The target was methylated-DNA--[protein]-cysteine S-methyltransferase from Bacteroidota.

Target sequence: MEEESFFDKVYQVAQQIPYGRVTSYGAIAKYLGAARSARMVGWAMNNSSAKDVPAHRVVNRVGVLTGKHHFGGTNLMQQLLENEGVQVKDNQIVDFQKYFWDPMRELG

Starting minibinder sequence: GLKRFVLNFDGFDDQGIFDFEVPENLSEDFKKYLKEAKKILNKKFEEITEEDLENLLKKTDELIEKYKNEPYIKESLESFKEFLKILLEEVRRR

A model of the two together, with the target as the first chain:
């Protein structure tokens, strides 16, 4: 039996974030039973093996695009979010709670 | 008493990503340990080595034994040990 790694579990949760919605590193960590592991979720999002994951939909707890530097373009993360109807200003999602998707509530 | 020591780092949630319960009078070996942990956890994932984590885990075990009769400190260290073990597993899979 192949055990899923923590990174694999993170990617499975992130793949379920709906188009036009966002979540936080901490919310994913909490859902996976590792509330103190938001740093590890960030590492998972920034790992090259996460290319089939909508990493642009994962931001910090106040909606700041802290992961933008791993997208290859200066504004690529913001552009991806804006294409989905998520408003971004000064590297931060405007009205963050409007778009917030909490895996604890949404996935059970 | 005890106090809360928080590991913060750039680019992620800015609330205490990892909180320790530490003695109010923090020993030099514990200070050095926390400084090293912060240094490692601020690295990019690809820069973290197995040696980094194995050395940190060894020191974590030493501190767990040192504080075995201090349940809140011991529990903090054991929780951090589990985090380090998961991270080491991920580093080995690279």
């Amino acid at each position: 039996m192949e055990e899923e790694s923590f990174f694999d579990k993170v990617y499975q949760v992130a793949q379920q974030i709906p188009y036009g919605r966002v979540t936080s590193y901490g919310a994913i960590a909490k859902y996976l039973g590792a509330a103190r592991s938001a740093r590890m979720v960030g590492w998972a999002m920034n790992n090259s093996s996460a290319k089939d994951v909508p990493a642009h939909r994962v931001v910090n707890r106040v909606g700041v695009l802290t992961g933008k530097h791993h997208f290859g373009g200066t504004n690529l993360m913001q552009q991806l979010l804006e294409n989905e109807g998520v408003q971004v200003k000064d590297n931060q999602i405007v009205d963050f709670q409007k778009y917030f998707w909490d895996p604890m509530r949404e996935l059970g | 008493g005890l106090k809360r020591f928080v590991l913060n780092f750039d680019g992620f949630d800015d609330q205490g990503i990892f909180d320790f319960e530490v003695p109010e009078n923090l020993s030099e070996d514990f200070k050095k340990y926390l400084k090293e942990a912060k240094k490692i956890l601020n690295k990019k994932f690809e820069e973290i080595t197995e040696e980094d984590l194995e050395n940190l885990l060894k020191k974590t075990d030493e501190l767990i034994e040192k504080y075995k009769n201090e349940p809140y400190i011991k529990e903090s260290l054991e929780s951090f040990k589990e985090f380090l073990k998961i991270l080491l597993e991920e580093v080995r899979r690279r």

All structures and shifts in binding were predicted by computation, and none was checked by measurement.

## Round 1: F12E, D14G

With F12E and D14G, binding was expected to stay level with the starting design, which remained the reference. In a binder loop, F12 had rested against target Y25 and G42, whereas E12 only grazed target T66 and H69. G14, like D14, made little contact. The pose shifted: binder I17 left target R39, and binder R93 gained a salt bridge to target D8, perhaps offsetting the lost packing.

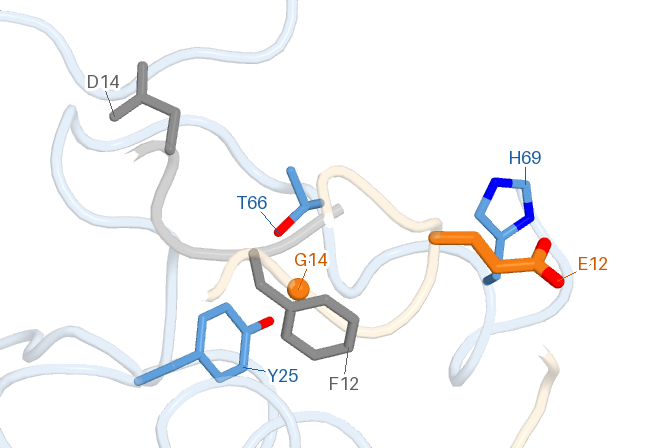
F12E and D14G near target Y25, T66 and H69, with the old binder laid onto the new pose (old side chains gray, new ones orange, target residues blue). Each close-up shows one of several predicted models, with close polar atoms joined by dashes; the text follows the consensus of the predictions, so the two can differ.

## Round 2: F45I, S79Y, R93T

In the prediction, F45I, S79Y and R93T made the binder far less sticky toward the target. Binder F45 had nestled against target F7, W43 and N47, while R93 lay on target S5 and S79 skimmed target R36. The variant could not be placed reliably and was dropped. Removing a ring from an aromatic cluster was a plausible cause, though not an isolated one.

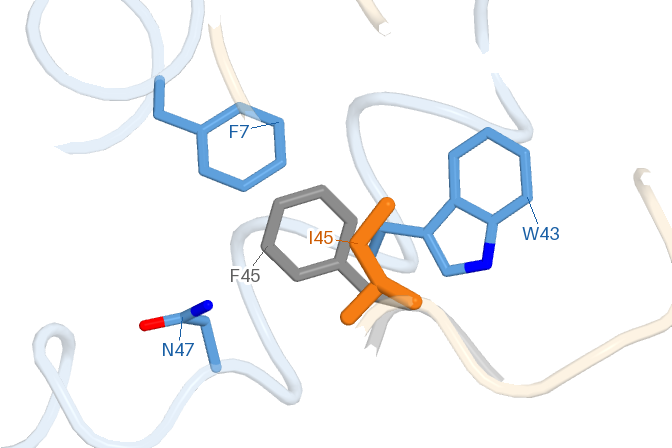
F45I beside target F7, W43 and N47, with the variant laid onto the earlier pose.

## Round 3: D13H, Q15E

Our model estimated that D13H and Q15E left binding about the same, so neither was kept. Binder H13 lost the aspartate's hydrogen bond to the backbone of target G26. Where Q15 had simply leaned on target R61, E15 also packed against target Y25 and G26 and hydrogen-bonded to S24 and the G26 and R61 backbones. Gain and loss may have cancelled.

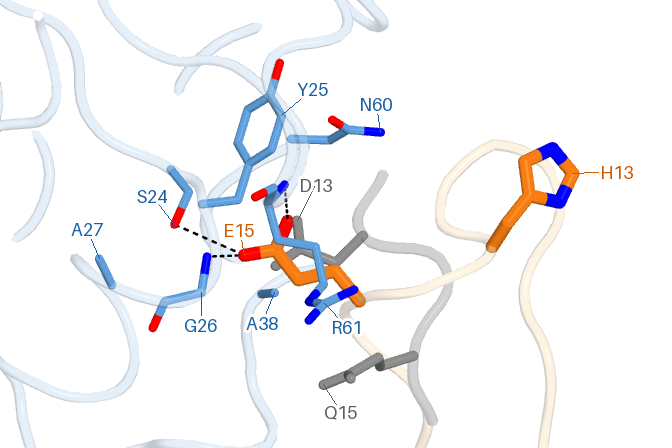
Q15E and D13H near target S24, Y25, G26 and R61.

## Round 4: Q15S, D19N, F45V

With Q15S, D19N and F45V, binding was expected to fall far below the reference. No dependable pose emerged, and the changes were discarded. Binder Q15 had contacted target R61, and D19 had only brushed target R36. As in round 2, a smaller branched side chain replaced F45, suggesting that the target's F7 and W43 patch needed the ring.

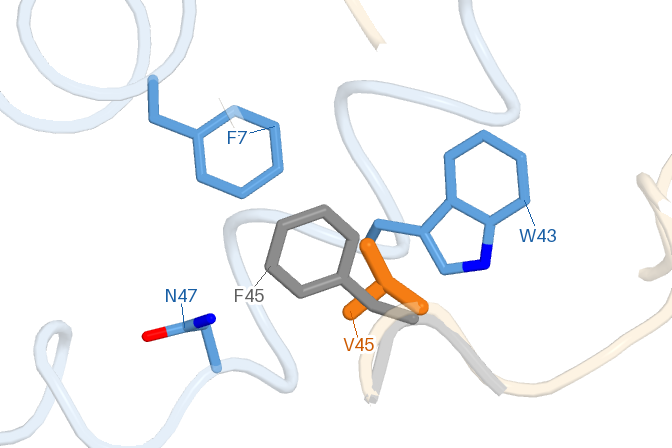
F45V beside target F7, W43 and N47, with the variant laid onto the earlier pose.

## Round 5: Q15E, I17D

Q15E and I17D rendered the modelled binder stickier, and this variant became the reference. Binder E15 again hydrogen-bonded to the backbones of target G26 and R61, and it packed among Y25, G26, A38 and R61. A carboxylate is well suited to accepting bonds from backbone amides. On the binder's second strand, D17 gave up the isoleucine's packing against target R39 and just reached R36. Since Q15E had been part of a level result in round 3, its accompanying change apparently mattered.

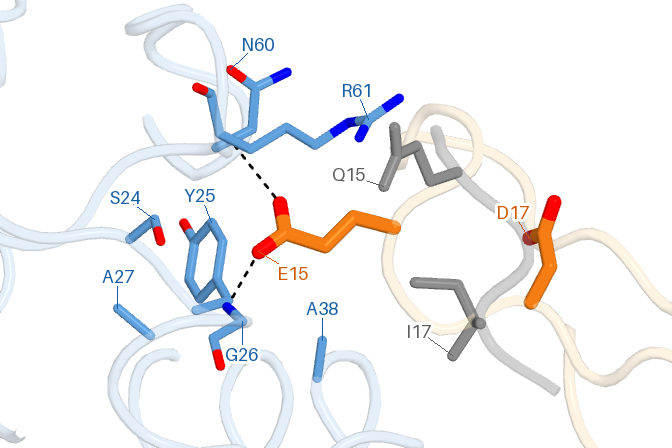
Q15E and I17D with target Y25, G26, A38 and R61.

## Round 6: F12E, D19E

Our model estimated that F12E and D19E did not appreciably alter binding, and the reference stood. Binder F12 had covered target Y25, R39 and G42, while E12 settled against T66. E19 lost the backbone hydrogen bond that D19 had made to target R36. The phenyl ring at position 12 again seemed dispensable.

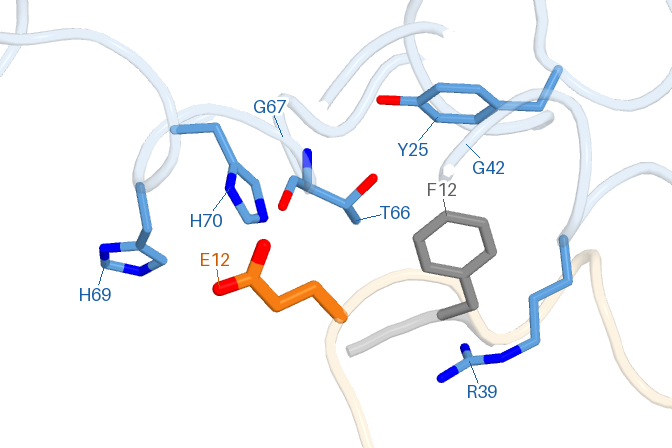
F12E among target Y25, R39, G42 and T66.

## Round 7: D14G, D19E

With D14G and D19E, binding was expected to match the reference, and neither was carried forward. Glycine removed the binder's D14 salt bridge to target R61, E19 let go of target R36, and binder F12 slipped off target G42. The contacts did not explain why these losses cost so little.

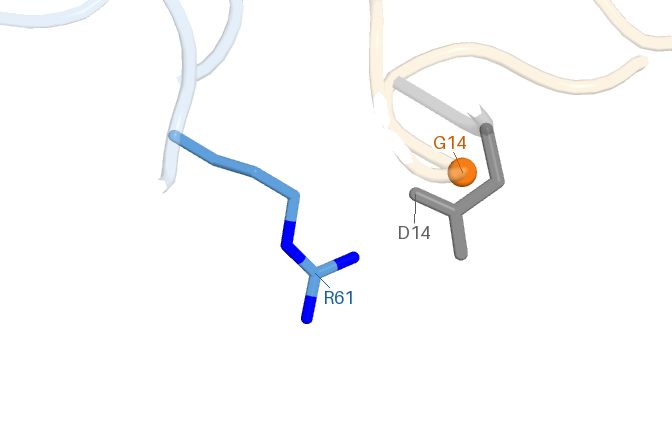
D14G beside target R61.

## Round 8: D13G, I86F

D13G and I86F left the binder less sticky in the prediction and were set aside. G13 could not keep the aspartate's hydrogen bond to target N60. On the binder's third helix, F86 met target F6 and M40 as isoleucine had, but nearby E90 lost its bonds to target S5 and the F7 backbone. The rigid ring may have disturbed the helix's fit, although the loop change could also have been responsible.

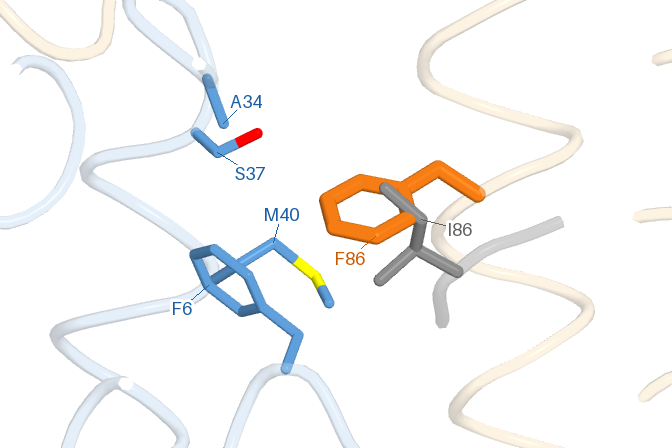
I86F near target F6, A34, S37 and M40.

## Round 9: F12V, D14E

Our model estimated that F12V and D14E made little difference to binding, so the reference held. Binder V12 kept target R39 but no longer reached Y25 or G42. E14 preserved the salt bridge to target R61 and added packing there, and binder D13 drew against target N60, possibly making up for the smaller valine.

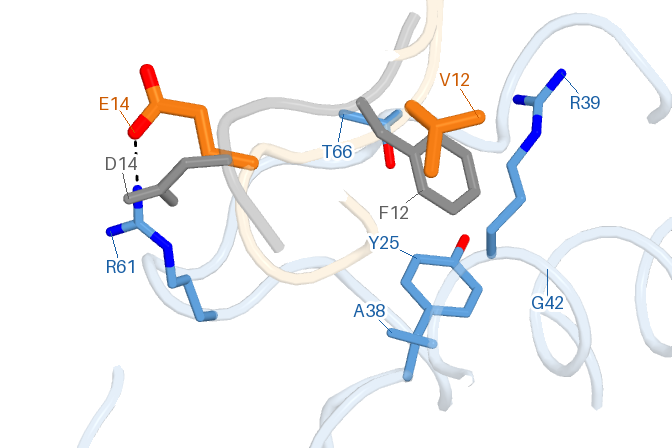
F12V and D14E near target Y25, R39, G42 and R61.

## Round 10: F12E, D14G, S79E

With F12E, D14G and S79E, binding was expected to increase, and all three entered the reference. Binder E79 formed a salt bridge with target R36, which serine had scarcely reached. E12 left the phenylalanine's site to hydrogen-bond with target H69, and G14 traded the salt bridge to target R61 for a backbone bond to T66. Binder E15 took over that bridge, and the backbones of D13 and E15 bonded to target R39.

Glycine's flexibility may have let the loop reseat. The two loop changes had been neutral in round 1, which pointed toward S79E, but that earlier binder also lacked E15 and D17, so the credit could not be divided.

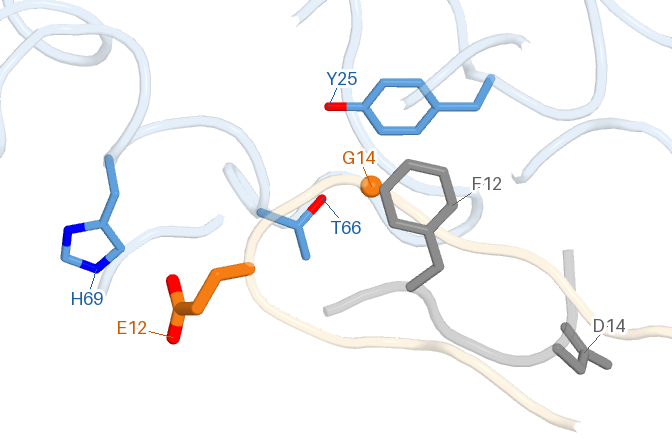
F12E and D14G near target Y25, T66 and H69, with the old binder laid onto the new pose.

## Round 11: D52E, I86M

D52E and I86M made the modelled binder stickier, giving a new reference. Position 52, on the binder's second helix, had no lasting target contact in either form. M86 lay against target F6 and M40, just as I86 had. Flexible, unbranched methionine may have fitted this hydrophobic patch more closely, but the contacts did not settle the cause.

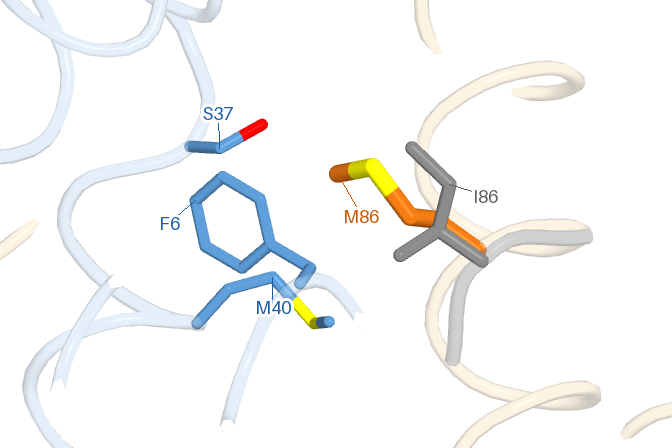
I86M beside target F6, S37 and M40.

## Round 12: G11H, F45W, E90L

Our model estimated that G11H, F45W and E90L greatly diminished binding, and none was kept. Binder H11 found no stable partner, and W45 retained the phenylalanine's neighbors. E90 had hydrogen-bonded to target S5 and the backbones of F6 and F7, at the start of a helix, where exposed amides favor a carboxylate. L90 could only pack against target F6 and M40. The pose shifted and the binder loop lost contacts with target H69 and H70, perhaps because of the missing bonds or the bulkier tryptophan.

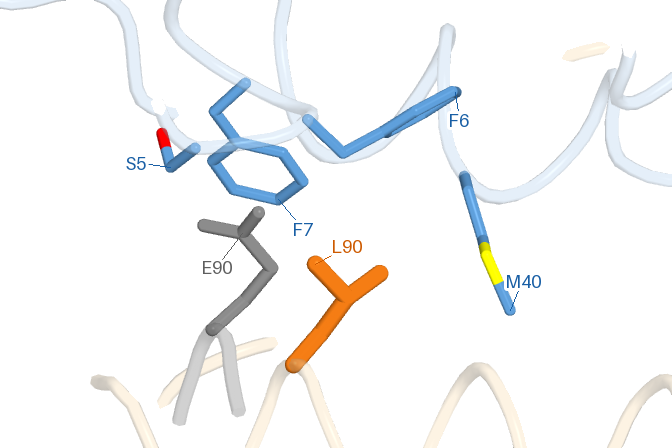
E90L near target S5, F6, F7 and M40.

## Round 13: F9D, G16Q, M86Y

With F9D, G16Q and M86Y, binding was expected to drop steeply, so the reference stayed. Binder D9 lost most of the ring's contact with target R39 despite its complementary charge, and position 16 stayed marginal. Y86 held target F6 but lost M40, while binder E15 lost bonds to the target G26 and R39 backbones. Together with round 8, this hinted that rings fitted poorly at position 86.

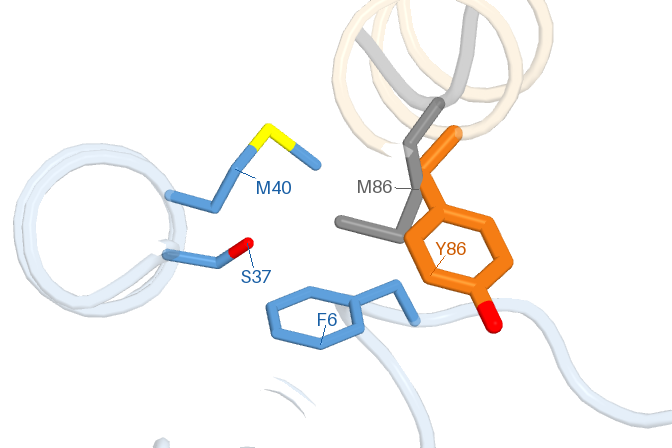
M86Y beside target F6, S37 and M40.

## Round 14: F9L, D19E, K38G

F9L, D19E and K38G rendered the binder less sticky in the model and were dropped. Binder L9 still lay along target R39, but E19 lost both the backbone bond and the salt bridge to target R36. D19E had been tolerated in rounds 6 and 7, when there was no such bridge to lose. Binder position 38 was off the interface, though glycine there may have loosened the first helix.

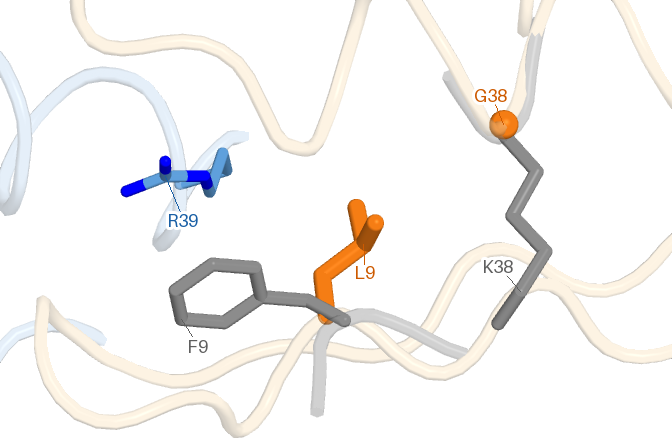
F9L and K38G with target R39.

## Round 15: G14D, E15Q

Our model estimated that G14D and E15Q, both returns to starting residues, diminished binding, and they were not kept. Binder D14 gave up the backbone bond to target T66 but engaged N60 and R61. Neutral Q15 kept its backbone bond to target R39 and touched G42, yet lost the glutamate's bonds to the Y25, G26 and R61 backbones. An acid at position 14 apparently could not stand in for one at 15.

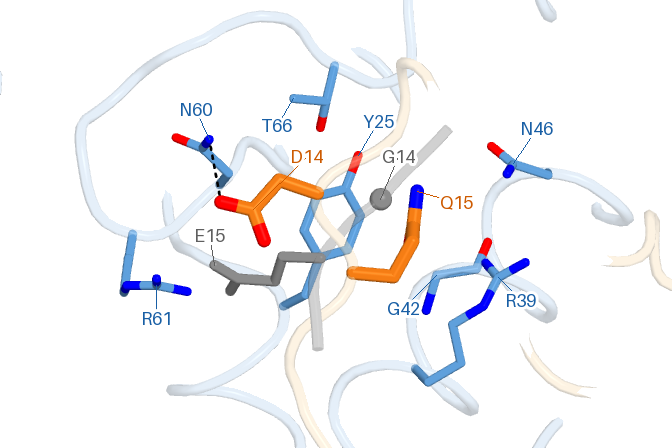
E15Q and G14D among target Y25, R39, G42, N60 and R61.

## Round 16: D13L, I48K

With D13L and I48K, binding was expected to decrease sharply, leaving the reference in place. Binder D13 had made a salt bridge to target R39 and hydrogen bonds to N46 and H70, whereas leucine merely rested on R39. K48 still met target W43 but brought a charge to a hydrophobic patch. The backbones of binder L41 and K43 also released target R39. Either change could have driven the loss.

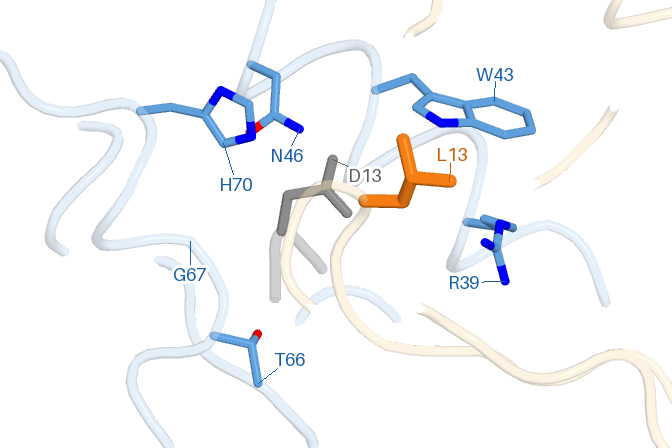
D13L near target R39, W43, N46 and H70.

## Round 17: G14H, E79Y

G14H and E79Y made the modelled binder much less sticky and were discarded. Binder H14 found new contacts with target Y25, R39, G42 and N46, but its neighbors E12, D13 and E15 lost contacts with target H69, H70 and Y25, respectively. Y79 replaced the salt bridge to target R36 with packing alone. The added bulk seemed a poor trade for well-placed acids.

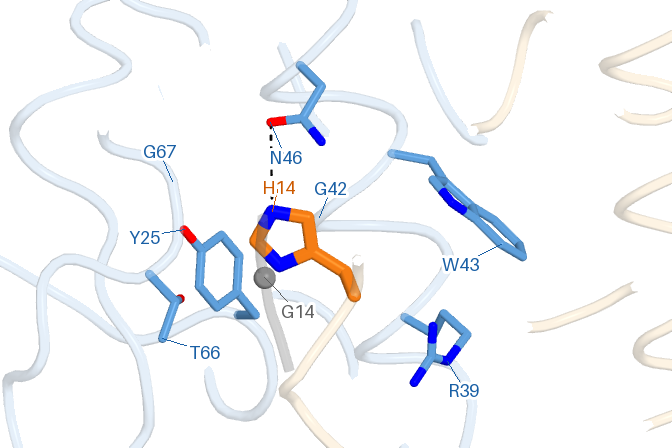
G14H among target Y25, R39, G42, N46 and T66.

## Round 18: E12L, L41Q

Our model estimated that E12L and L41Q diminished binding, so neither was adopted. Binder L12 moved from target H69 to Y25, A38 and R39, and Q41 lost the leucine's packing and backbone bond at target R39. Binder G11 and D13 gained backbone bonds to target N60 and R61, but D13 lost its bond to target H70 and E15 its packing on target Y25. The hydrophobic L12 may have drawn the loop into a less favorable arrangement, though L41Q could have contributed as much.

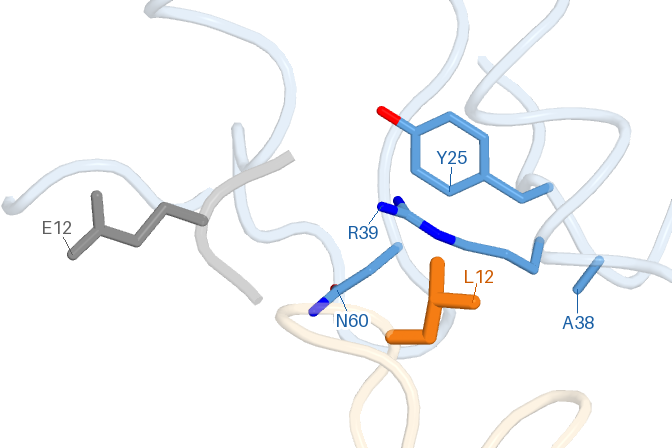
E12L near target Y25, A38, R39 and N60, with the old binder laid onto the new pose.

## Final design and what the predictions favored

The best design was the round 11 variant, predicted to bind far better than the start and modelled with a confident interface. It carried F12E, D14G, Q15E, I17D, D52E, S79E and I86M.

Final sequence: GLKRFVLNFDGEDGEGDFDFEVPENLSEDFKKYLKEAKKILNKKFEEITEEELENLLKKTDELIEKYKNEPYIKESLEEFKEFLKMLLEEVRRR

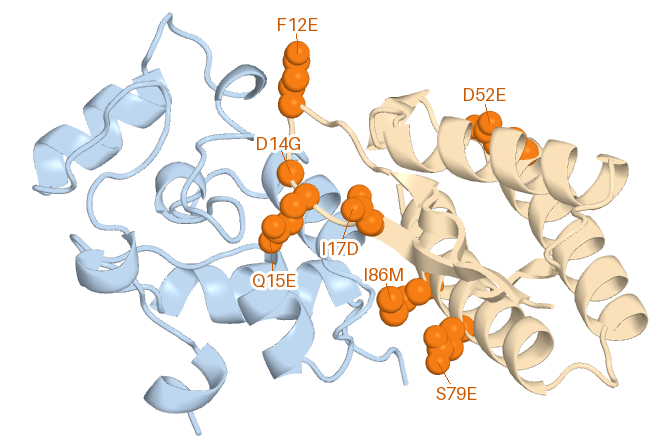
The whole final complex, with the target pale blue, the binder pale orange and side chains that differ from the start as orange spheres.

The predictions favored a hydrophobic face against target F6, F7, M40 and W43, supplied by binder F45, I48, F83, M86 and L87. Phenylalanine appeared to suit position 45, as every variant with a smaller or larger residue there fared far worse. Position 86 did well with methionine or isoleucine. At the edge of this face, binder E90 bonded to the start of a target helix and R93 paired with target D8.

They also favored acidic side chains toward the target's arginines, histidines and exposed backbone. Binder D13 engaged target R39 and H70, E15 bonded to the target Y25, G26 and R61 backbones, and D19 and E79 paired with target R36. Binder F9 and L41 packed along target R39. Positions 12 and 14 were permissive at first, but once the loop had reseated, variants replacing E12 or G14 lost predicted binding.

The predictions argued against replacing binder F45, putting a ring at position 86, or removing the acids at 13, 15, 79 and 90 from the final interface. Because every round combined changes, each of these preferences remained an inference.